Point mutations in a minibinder against a PIN family toxin

The target is the PIN family toxin component of a toxin-antitoxin system from Bacillota.

Target sequence: MFAVIDTNILVSALWSPGGPPAQILGLVLQGTVRPCYDYRIMEEYRDVLNRPKFKFPSWMVNDLLEQIEAVGVNVMPEPLEIPFDDESDKKFLEVARYCSAPLVTGNRKHFPPDEPLVLLASEFLANYFK

Starting binder sequence: SLPALRVELKEAQEKYKEVAGEFKEFKKQAKKHPDPEKETEMKQYVNLVIIYIILLLIKIARTNGGKLKKEDQEILKKYQNLYREFVNYMKSR

The two are predicted to dock like this:
């Protein structure tokens, strides 16, 4: 199934292996969940996951992003003309609406409160993977 | 290259055995002498090694036309199961 994955899900999965973000990463690595992304999202993944404070090995980050590219779908979404508190978060919802796919995030506050596509990691798993 | 990836896979599996053994021994001692900071660090490291092995096998498949030999498919399934079990174990804690 397709999903848009907020960067904080990838960070949480690598940083804290005991939660729903880690379960979602497992589904991506199996090819069961296929990430939808665009170039801006992939650039953010690369930038954030390589930050020195996380100390993730760069070769592993590169391999993970290659896997996301290989099983995922690169799209060119239409711009949203709604205001965001942080305009950099808009790209995730743009891709999610374009793909008609859930957007999985660790922080719902970054997105419009009534957006039905936006799910916490636990909600995504409960709705689609029991 | 495929031969280089297979060397990395062998080394990574040996590393997993080492760190999993260390984590198991740590957990025995932690029952008497808890060390939550060290436990968190060891959990993170075991997690990263498991993910690394899975990614290596995916790269081997990609290098070999999208297919894994049966032995490599079994290794991949083993580590995917270990990852799932490890995540579920941490969730229950």
């Amino acid at each position: 199934m397709f999903a848009v994955i907020d960067t904080n899900i990838l960070v949480s999965a690598l940083w804290s292996p005991g939660g729903p973000p880690a379960q979602i990463l497992g589904l991506v690595l199996q090819g069961t969940v296929r990430p939808c992304y665009d170039y801006r999202i992939m650039e953010e993944y690369r930038d954030v996951l390589n930050r020195p404070k996380f100390k993730f090995p760069s070769w592993m980050v590169n391999d993970l992003l290659e896997q996301i590219e290989a099983v995922g779908v690169n799209v060119m979404p239409e711009p949203l003309e709604i205001p965001f508190d942080d305009e950099s978060d808009k790209k995730f919802l743009e891709v999610a609406r374009y793909c008609s796919a859930p957007l999985v995030t660790g922080n719902r506050k970054h997105f419009p409160p009534d957006e039905p596509l936006v799910l916490l990691a636990s909600e995504f798993l409960a709705n689609y993977f029991k | 290259s495929l031969p280089a990836l297979r060397v990395e896979l062998k080394e990574a599996q040996e590393k997993y055995k080492e760190v999993a053994g260390e984590f198991k021994e740590f957990k025995k001692q932690a029952k008497k002498h808890p060390d939550p900071e060290k436990e968190t660090e060891m959990k993170q490291y075991v997690n990263l090694v498991i993910i690394y092995i899975i990614l290596l096998l995916i790269k081997i498949a990609r290098t070999n036309g999208g297919k894994l030999k049966k032995e490599d498919q079994e290794i991949l399934k083993k580590y995917q199961n270990l990852y799932r079990e490890f995540v579920n174990y941490m969730k229950s804690r």

Every structure and outcome described here is computed, and none rests on a binding measurement.

What does L55Y, in the binder's second helix, do to the starting design?

Prediction: The modelled interaction gets weaker, and the starting design remains the incumbent, the best so far. L55 nestles among the target's L29, D63, L64 and Q67, whereas the tyrosine variant cannot be placed reliably. A bulky ring probably does not fit the space that leucine fills.

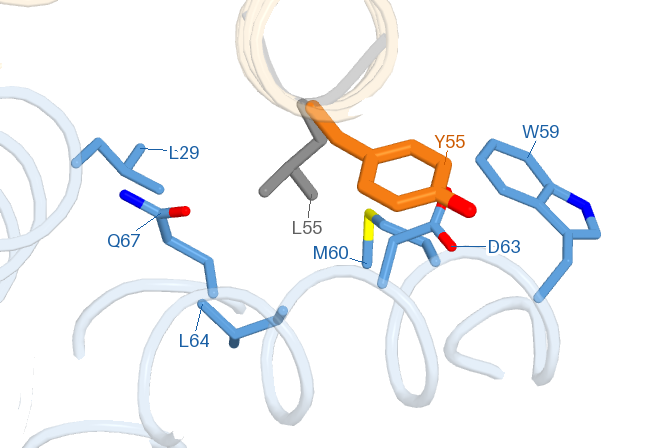
L55Y overlaid on the incumbent's pose, with the old side chain gray, the new one orange, and target residues including L29, D63, L64 and Q67 blue. Only one of the repeated predictions is pictured each time, with dashes for its possible hydrogen bonds; some don't hold up in repeat predictions, and the text doesn't count them.

How does R62M, further along that helix, fare?

Prediction: It ranks lower. R62 forms a hydrogen bond to the target's Q67, and with methionine the binding arrangement is uncertain. Methionine is also long and flexible, but its side chain has neither charge nor hydrogen bond donors, which may account for the drop.

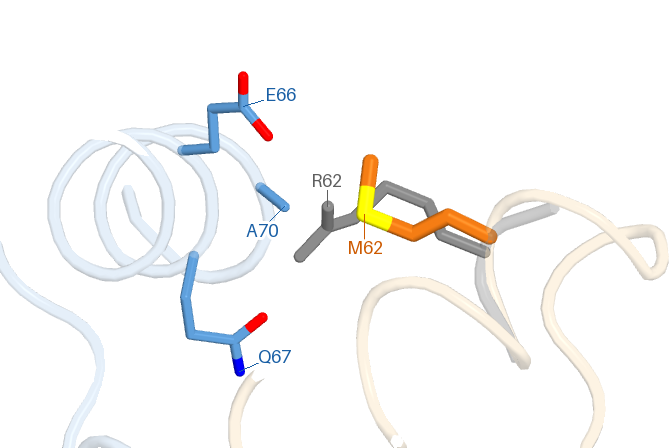
R62M overlaid on the incumbent's pose, beside target E66, Q67 and A70.

What follows from Q80T in the third helix?

Prediction: The rank is about the same, and the incumbent stays. Glutamine and threonine both merely graze the target's Q30, suggesting that this position contributes little. The binder's I54 loses its contact with target L29 at no evident cost.

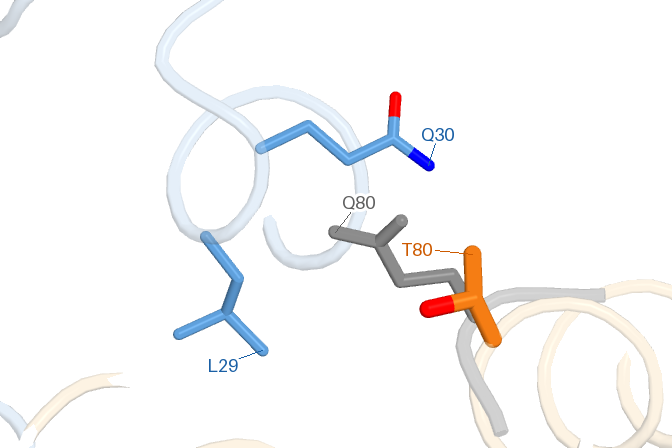
Q80T with target L29 and Q30.

And V87Y, two turns further on?

Prediction: It ranks about level and is not kept. V87 rests against the target's P17 and A22, while tyrosine reaches G18, G19 and Q23 and forms a hydrogen bond to Q23. There seems to be room for a ring here, with one set of contacts traded for another of similar worth.

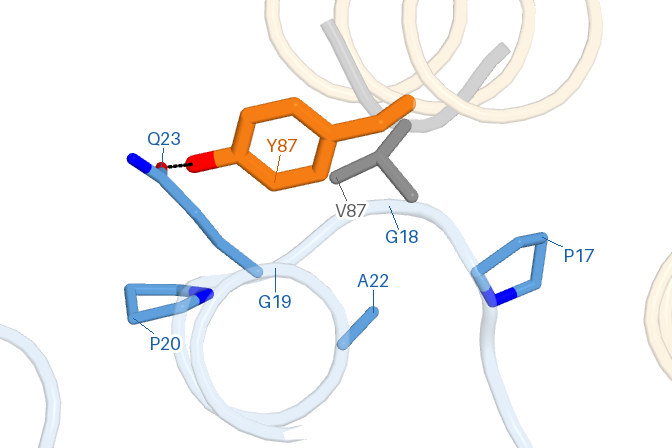
V87Y with the target stretch from P17 to P20, plus A22 and Q23.

Where does Q44V, in the second helix, rank?

Prediction: Roughly even with the incumbent, which stays. Q44 lies against the target's W15 and forms a hydrogen bond to its backbone. Valine keeps only the packing, so perhaps that bond is worth little or the more hydrophobic side chain makes up for it.

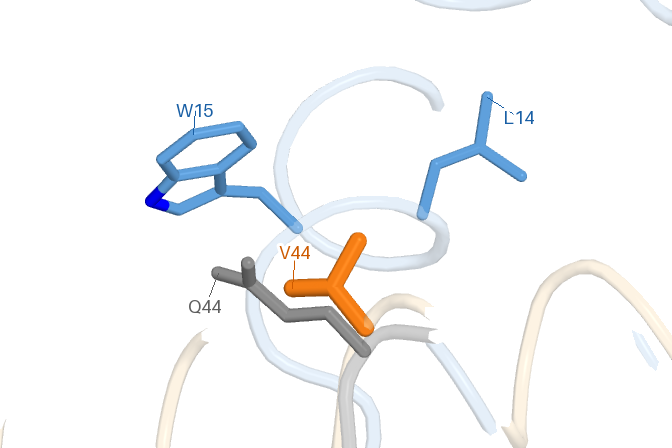
Q44V next to target L14 and W15.

What happens with I51S, in the middle of the second helix?

Prediction: The modelled interaction weakens. I51 lightly brushes the target's L14, L25, L29 and M60, and the serine variant has no dependable placement. A small polar side chain is probably a poor partner for this hydrophobic patch.

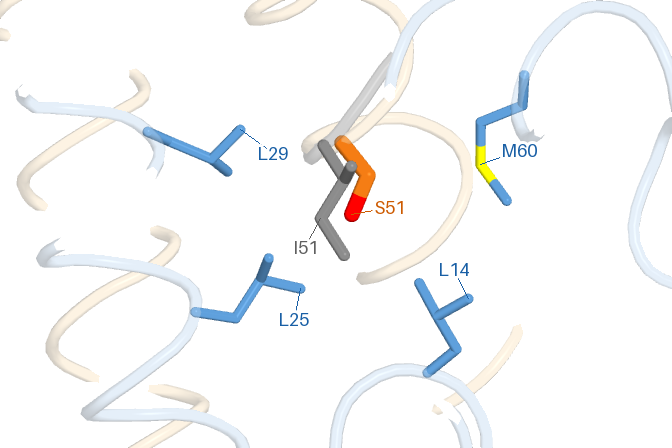
I51S overlaid on the incumbent's pose, facing target L14, L25, L29 and M60.

How does I51M compare with the incumbent?

Prediction: This variant ranks lower, and how it sits on the target is unclear. Methionine is as nonpolar as the patch that I51 faces, so hydrophobicity alone appears insufficient. The stiffer, branched shape of isoleucine may matter.

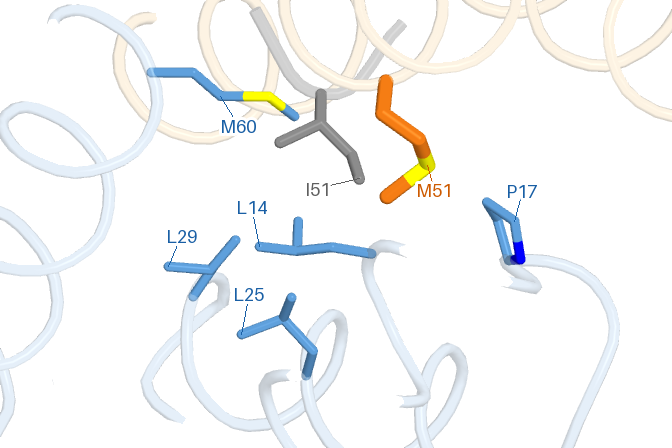
I51M among target L14, P17, L25, L29 and M60.

What is the effect of R62Y?

Prediction: The modelled interaction gets weaker. Arginine's hydrogen bond to target Q67 is given up, and the variant's contacts cannot be read with confidence. Although tyrosine can form hydrogen bonds, it ranks lower as methionine does, which points to arginine's reach or positive charge near the target's acidic E66.

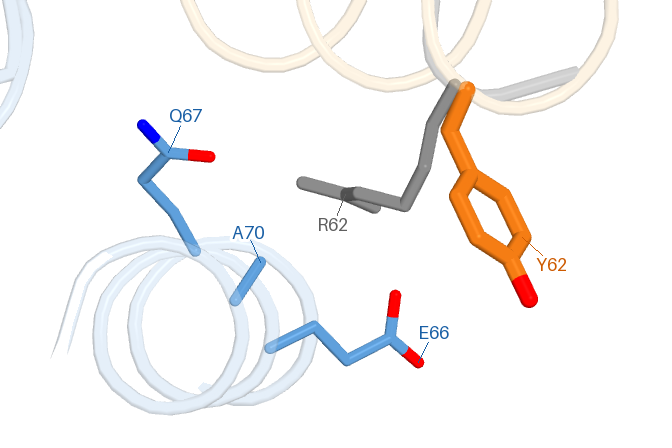
R62Y overlaid on the incumbent's pose, with target E66, Q67 and A70.

What does the trial of I51A give?

Prediction: A lower rank, with no well-defined binding arrangement. Alanine suits a helix but is probably too short to cover the target's L14, L25, L29 and M60. Since serine, methionine and alanine all fall behind, isoleucine seems to matter more than its faint contacts suggest.

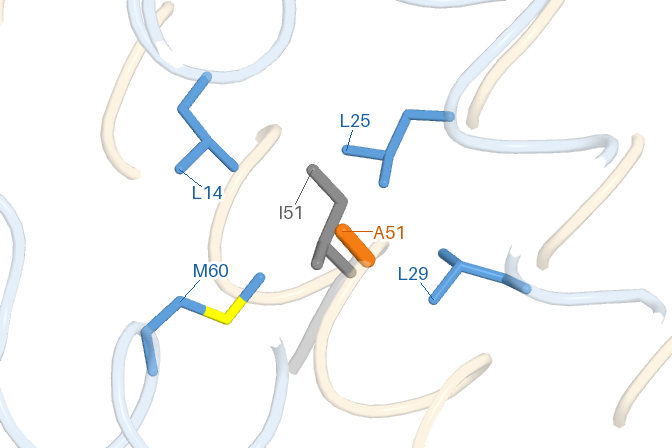
I51A opposite target L14, L25, L29 and M60.

What comes of L55F?

Prediction: The modelled interaction is weaker. Leucine's fit against target L29, D63, L64 and Q67 gives way to an uncertain placement. Phenylalanine lacks tyrosine's hydroxyl yet also ranks lower, so the ring itself is the likely problem.

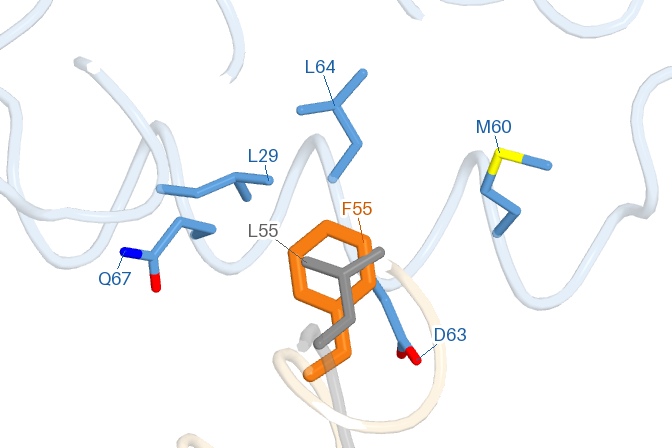
L55F among target L29, M60, D63, L64 and Q67.

How does the design respond to Q44R?

Prediction: It ranks higher and becomes the new incumbent. Like glutamine, arginine lies against the target's W15 and forms a hydrogen bond to its backbone. Elsewhere, the binder's I51 settles against target M60, while the binder's N47 loses its hydrogen bond to the backbone of target A13. A long cationic side chain often pairs well with tryptophan, but the contacts at position 44 are unchanged and do not establish the cause.

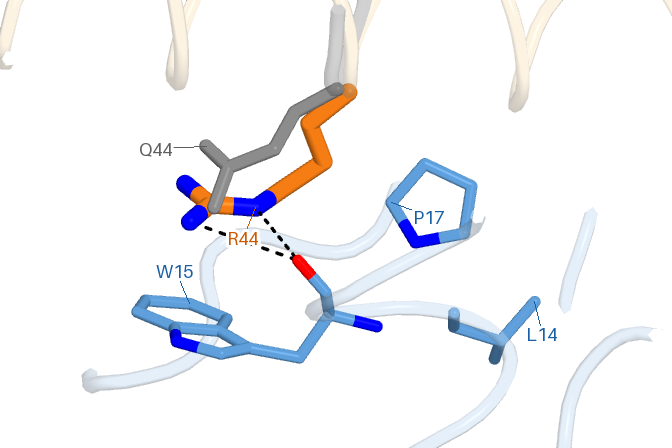
Q44R beside target L14, W15 and P17.

With R44 in place, what does Y83V do in the third helix?

Prediction: The modelled interaction gets far weaker. Y83 forms a hydrogen bond to the backbone of target A22 and lies over G26, whereas the valine variant has no reliable position on the target. Glycine leaves a flat spot that a ring can cover, and valine, which lacks a hydroxyl for the bond, is probably too short to reach it.

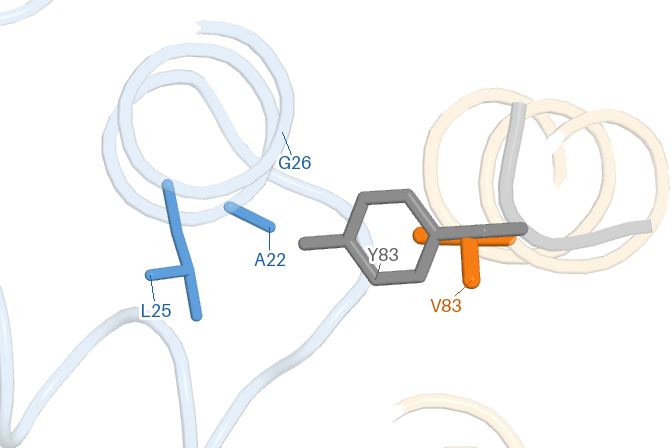
Y83V overlaid on the incumbent's pose, with target A22, L25 and G26.

Where does I58L, in the second helix, stand?

Prediction: It ranks far higher and joins Q44R in the incumbent. Both side chains rest against the target's Q67, and the binder's L55 gains a contact with target M60. Leucine branches further from the backbone and favors helices more than isoleucine does, which may help this helix seat itself. The contacts alone hardly explain so large a gain.

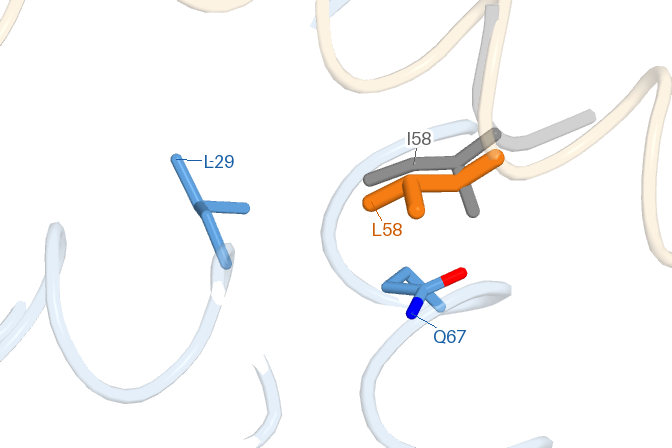
I58L with target L29 and Q67.

What about K91A, near the end of the third helix?

Prediction: The rank is essentially unchanged, and the mutation is not kept. Lysine only skims the target's G18 and Q23. Alanine sits against G18, but the binder's M90 loses its own contact there, so the two changes may cancel.

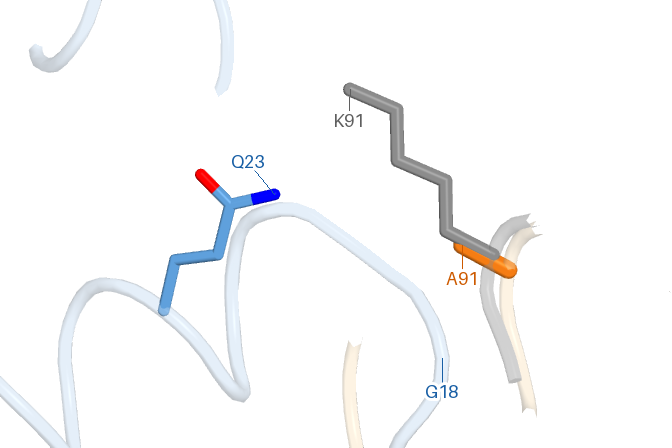
K91A near target G18 and Q23.

How does Q80I fare?

Prediction: The modelled interaction stays about as strong, and the incumbent holds. Glutamine grazes the target's L29 and Q30, while isoleucine makes firmer contact with Q30. With threonine also neutral, this position appears tolerant of both polar and nonpolar side chains.

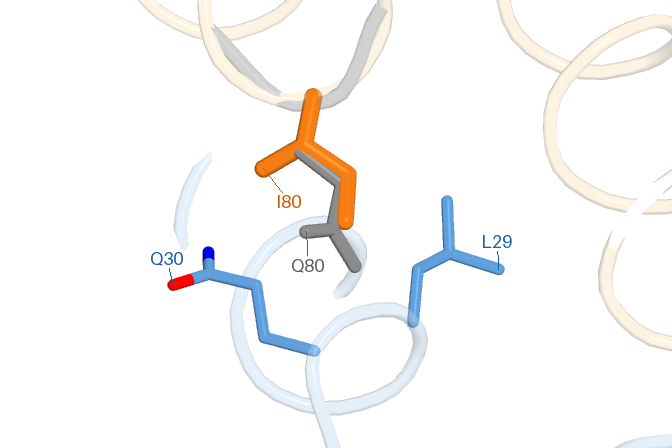
Q80I facing target L29 and Q30.

What does the trial of L55N show?

Prediction: The variant ranks far lower. Leucine touches the target's L29, M60, D63, L64 and Q67, and asparagine keeps only Q67. The binder's K59 also loses its salt bridge with target D63, and its I54 parts from target L29. Binder Y52 shifts from target M60 to D63, and binder L48 picks up M60, evidently without compensating. A polar amide probably cannot replace leucine against this largely hydrophobic spot, and neighboring contacts suffer with it.

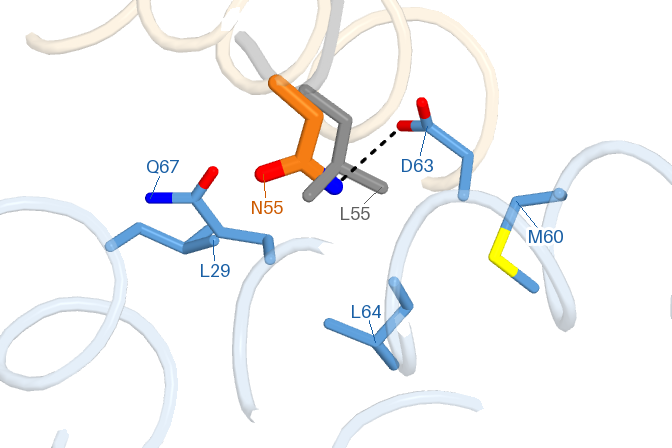
L55N among target L29, M60, D63, L64 and Q67.

What is the effect of K43A in the second helix?

Prediction: The modelled interaction gets stronger, and the mutation is kept. Neither lysine nor alanine touches the target consistently, and the only contact change is that the binder's M90 leaves target G18, so the contacts do not explain the gain. Alanine may steady the helix or ease repulsion with the neighboring R44.

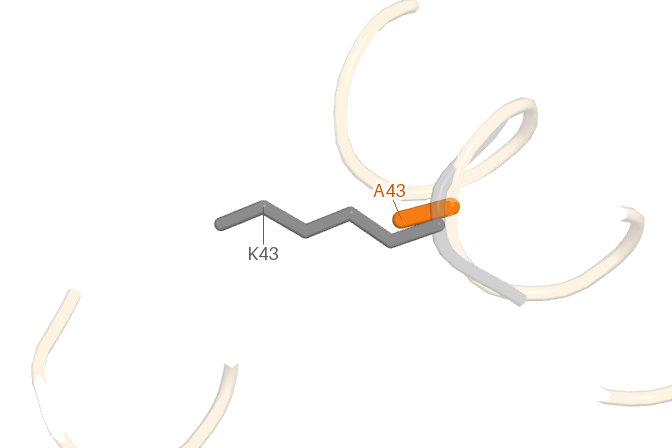
K43A on the binder, with no target residue near enough to be drawn.

The best design overall carries K43A/Q44R/I58L. It ranks far higher than the start, and its interface is predicted with confidence.

Final binder sequence: SLPALRVELKEAQEKYKEVAGEFKEFKKQAKKHPDPEKETEMARYVNLVIIYIILLLLKIARTNGGKLKKEDQEILKKYQNLYREFVNYMKSR

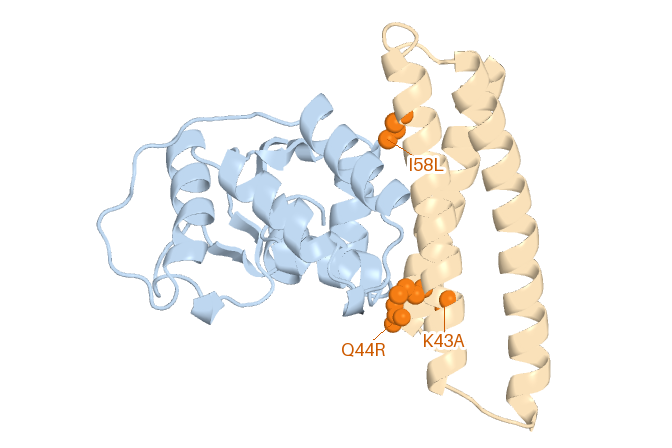
The final complex, with the target pale blue, the binder pale orange, and the K43A/Q44R/I58L side chains as orange spheres.

What does this target want from a binder?

The predictions favor a second helix that presents branched aliphatic side chains to the target surface around L29, M60 and Q67: isoleucine at binder position 51 and leucine at 55 and 58. Around them, binder L48, Y52 and I54 extend the packing over target L14, W59, M60 and L29.

Positive charges flank this core. Arginine is preferred at binder position 44, against target W15. In the final model, binder K59 forms salt bridges with target D63 and E66, and binder R62 pairs with target E66 while forming a hydrogen bond to Q67. On the third helix, the predictions favor keeping Y83, which covers target G26 and bonds to the backbone of A22. Alanine ranks above lysine at binder position 43, while the mutations tried at 80, 87 and 91 make little difference.

The predictions disfavor aromatic rings or asparagine at binder position 55, small residues or methionine at 51, uncharged replacements for arginine at 62, and a short side chain such as valine at 83.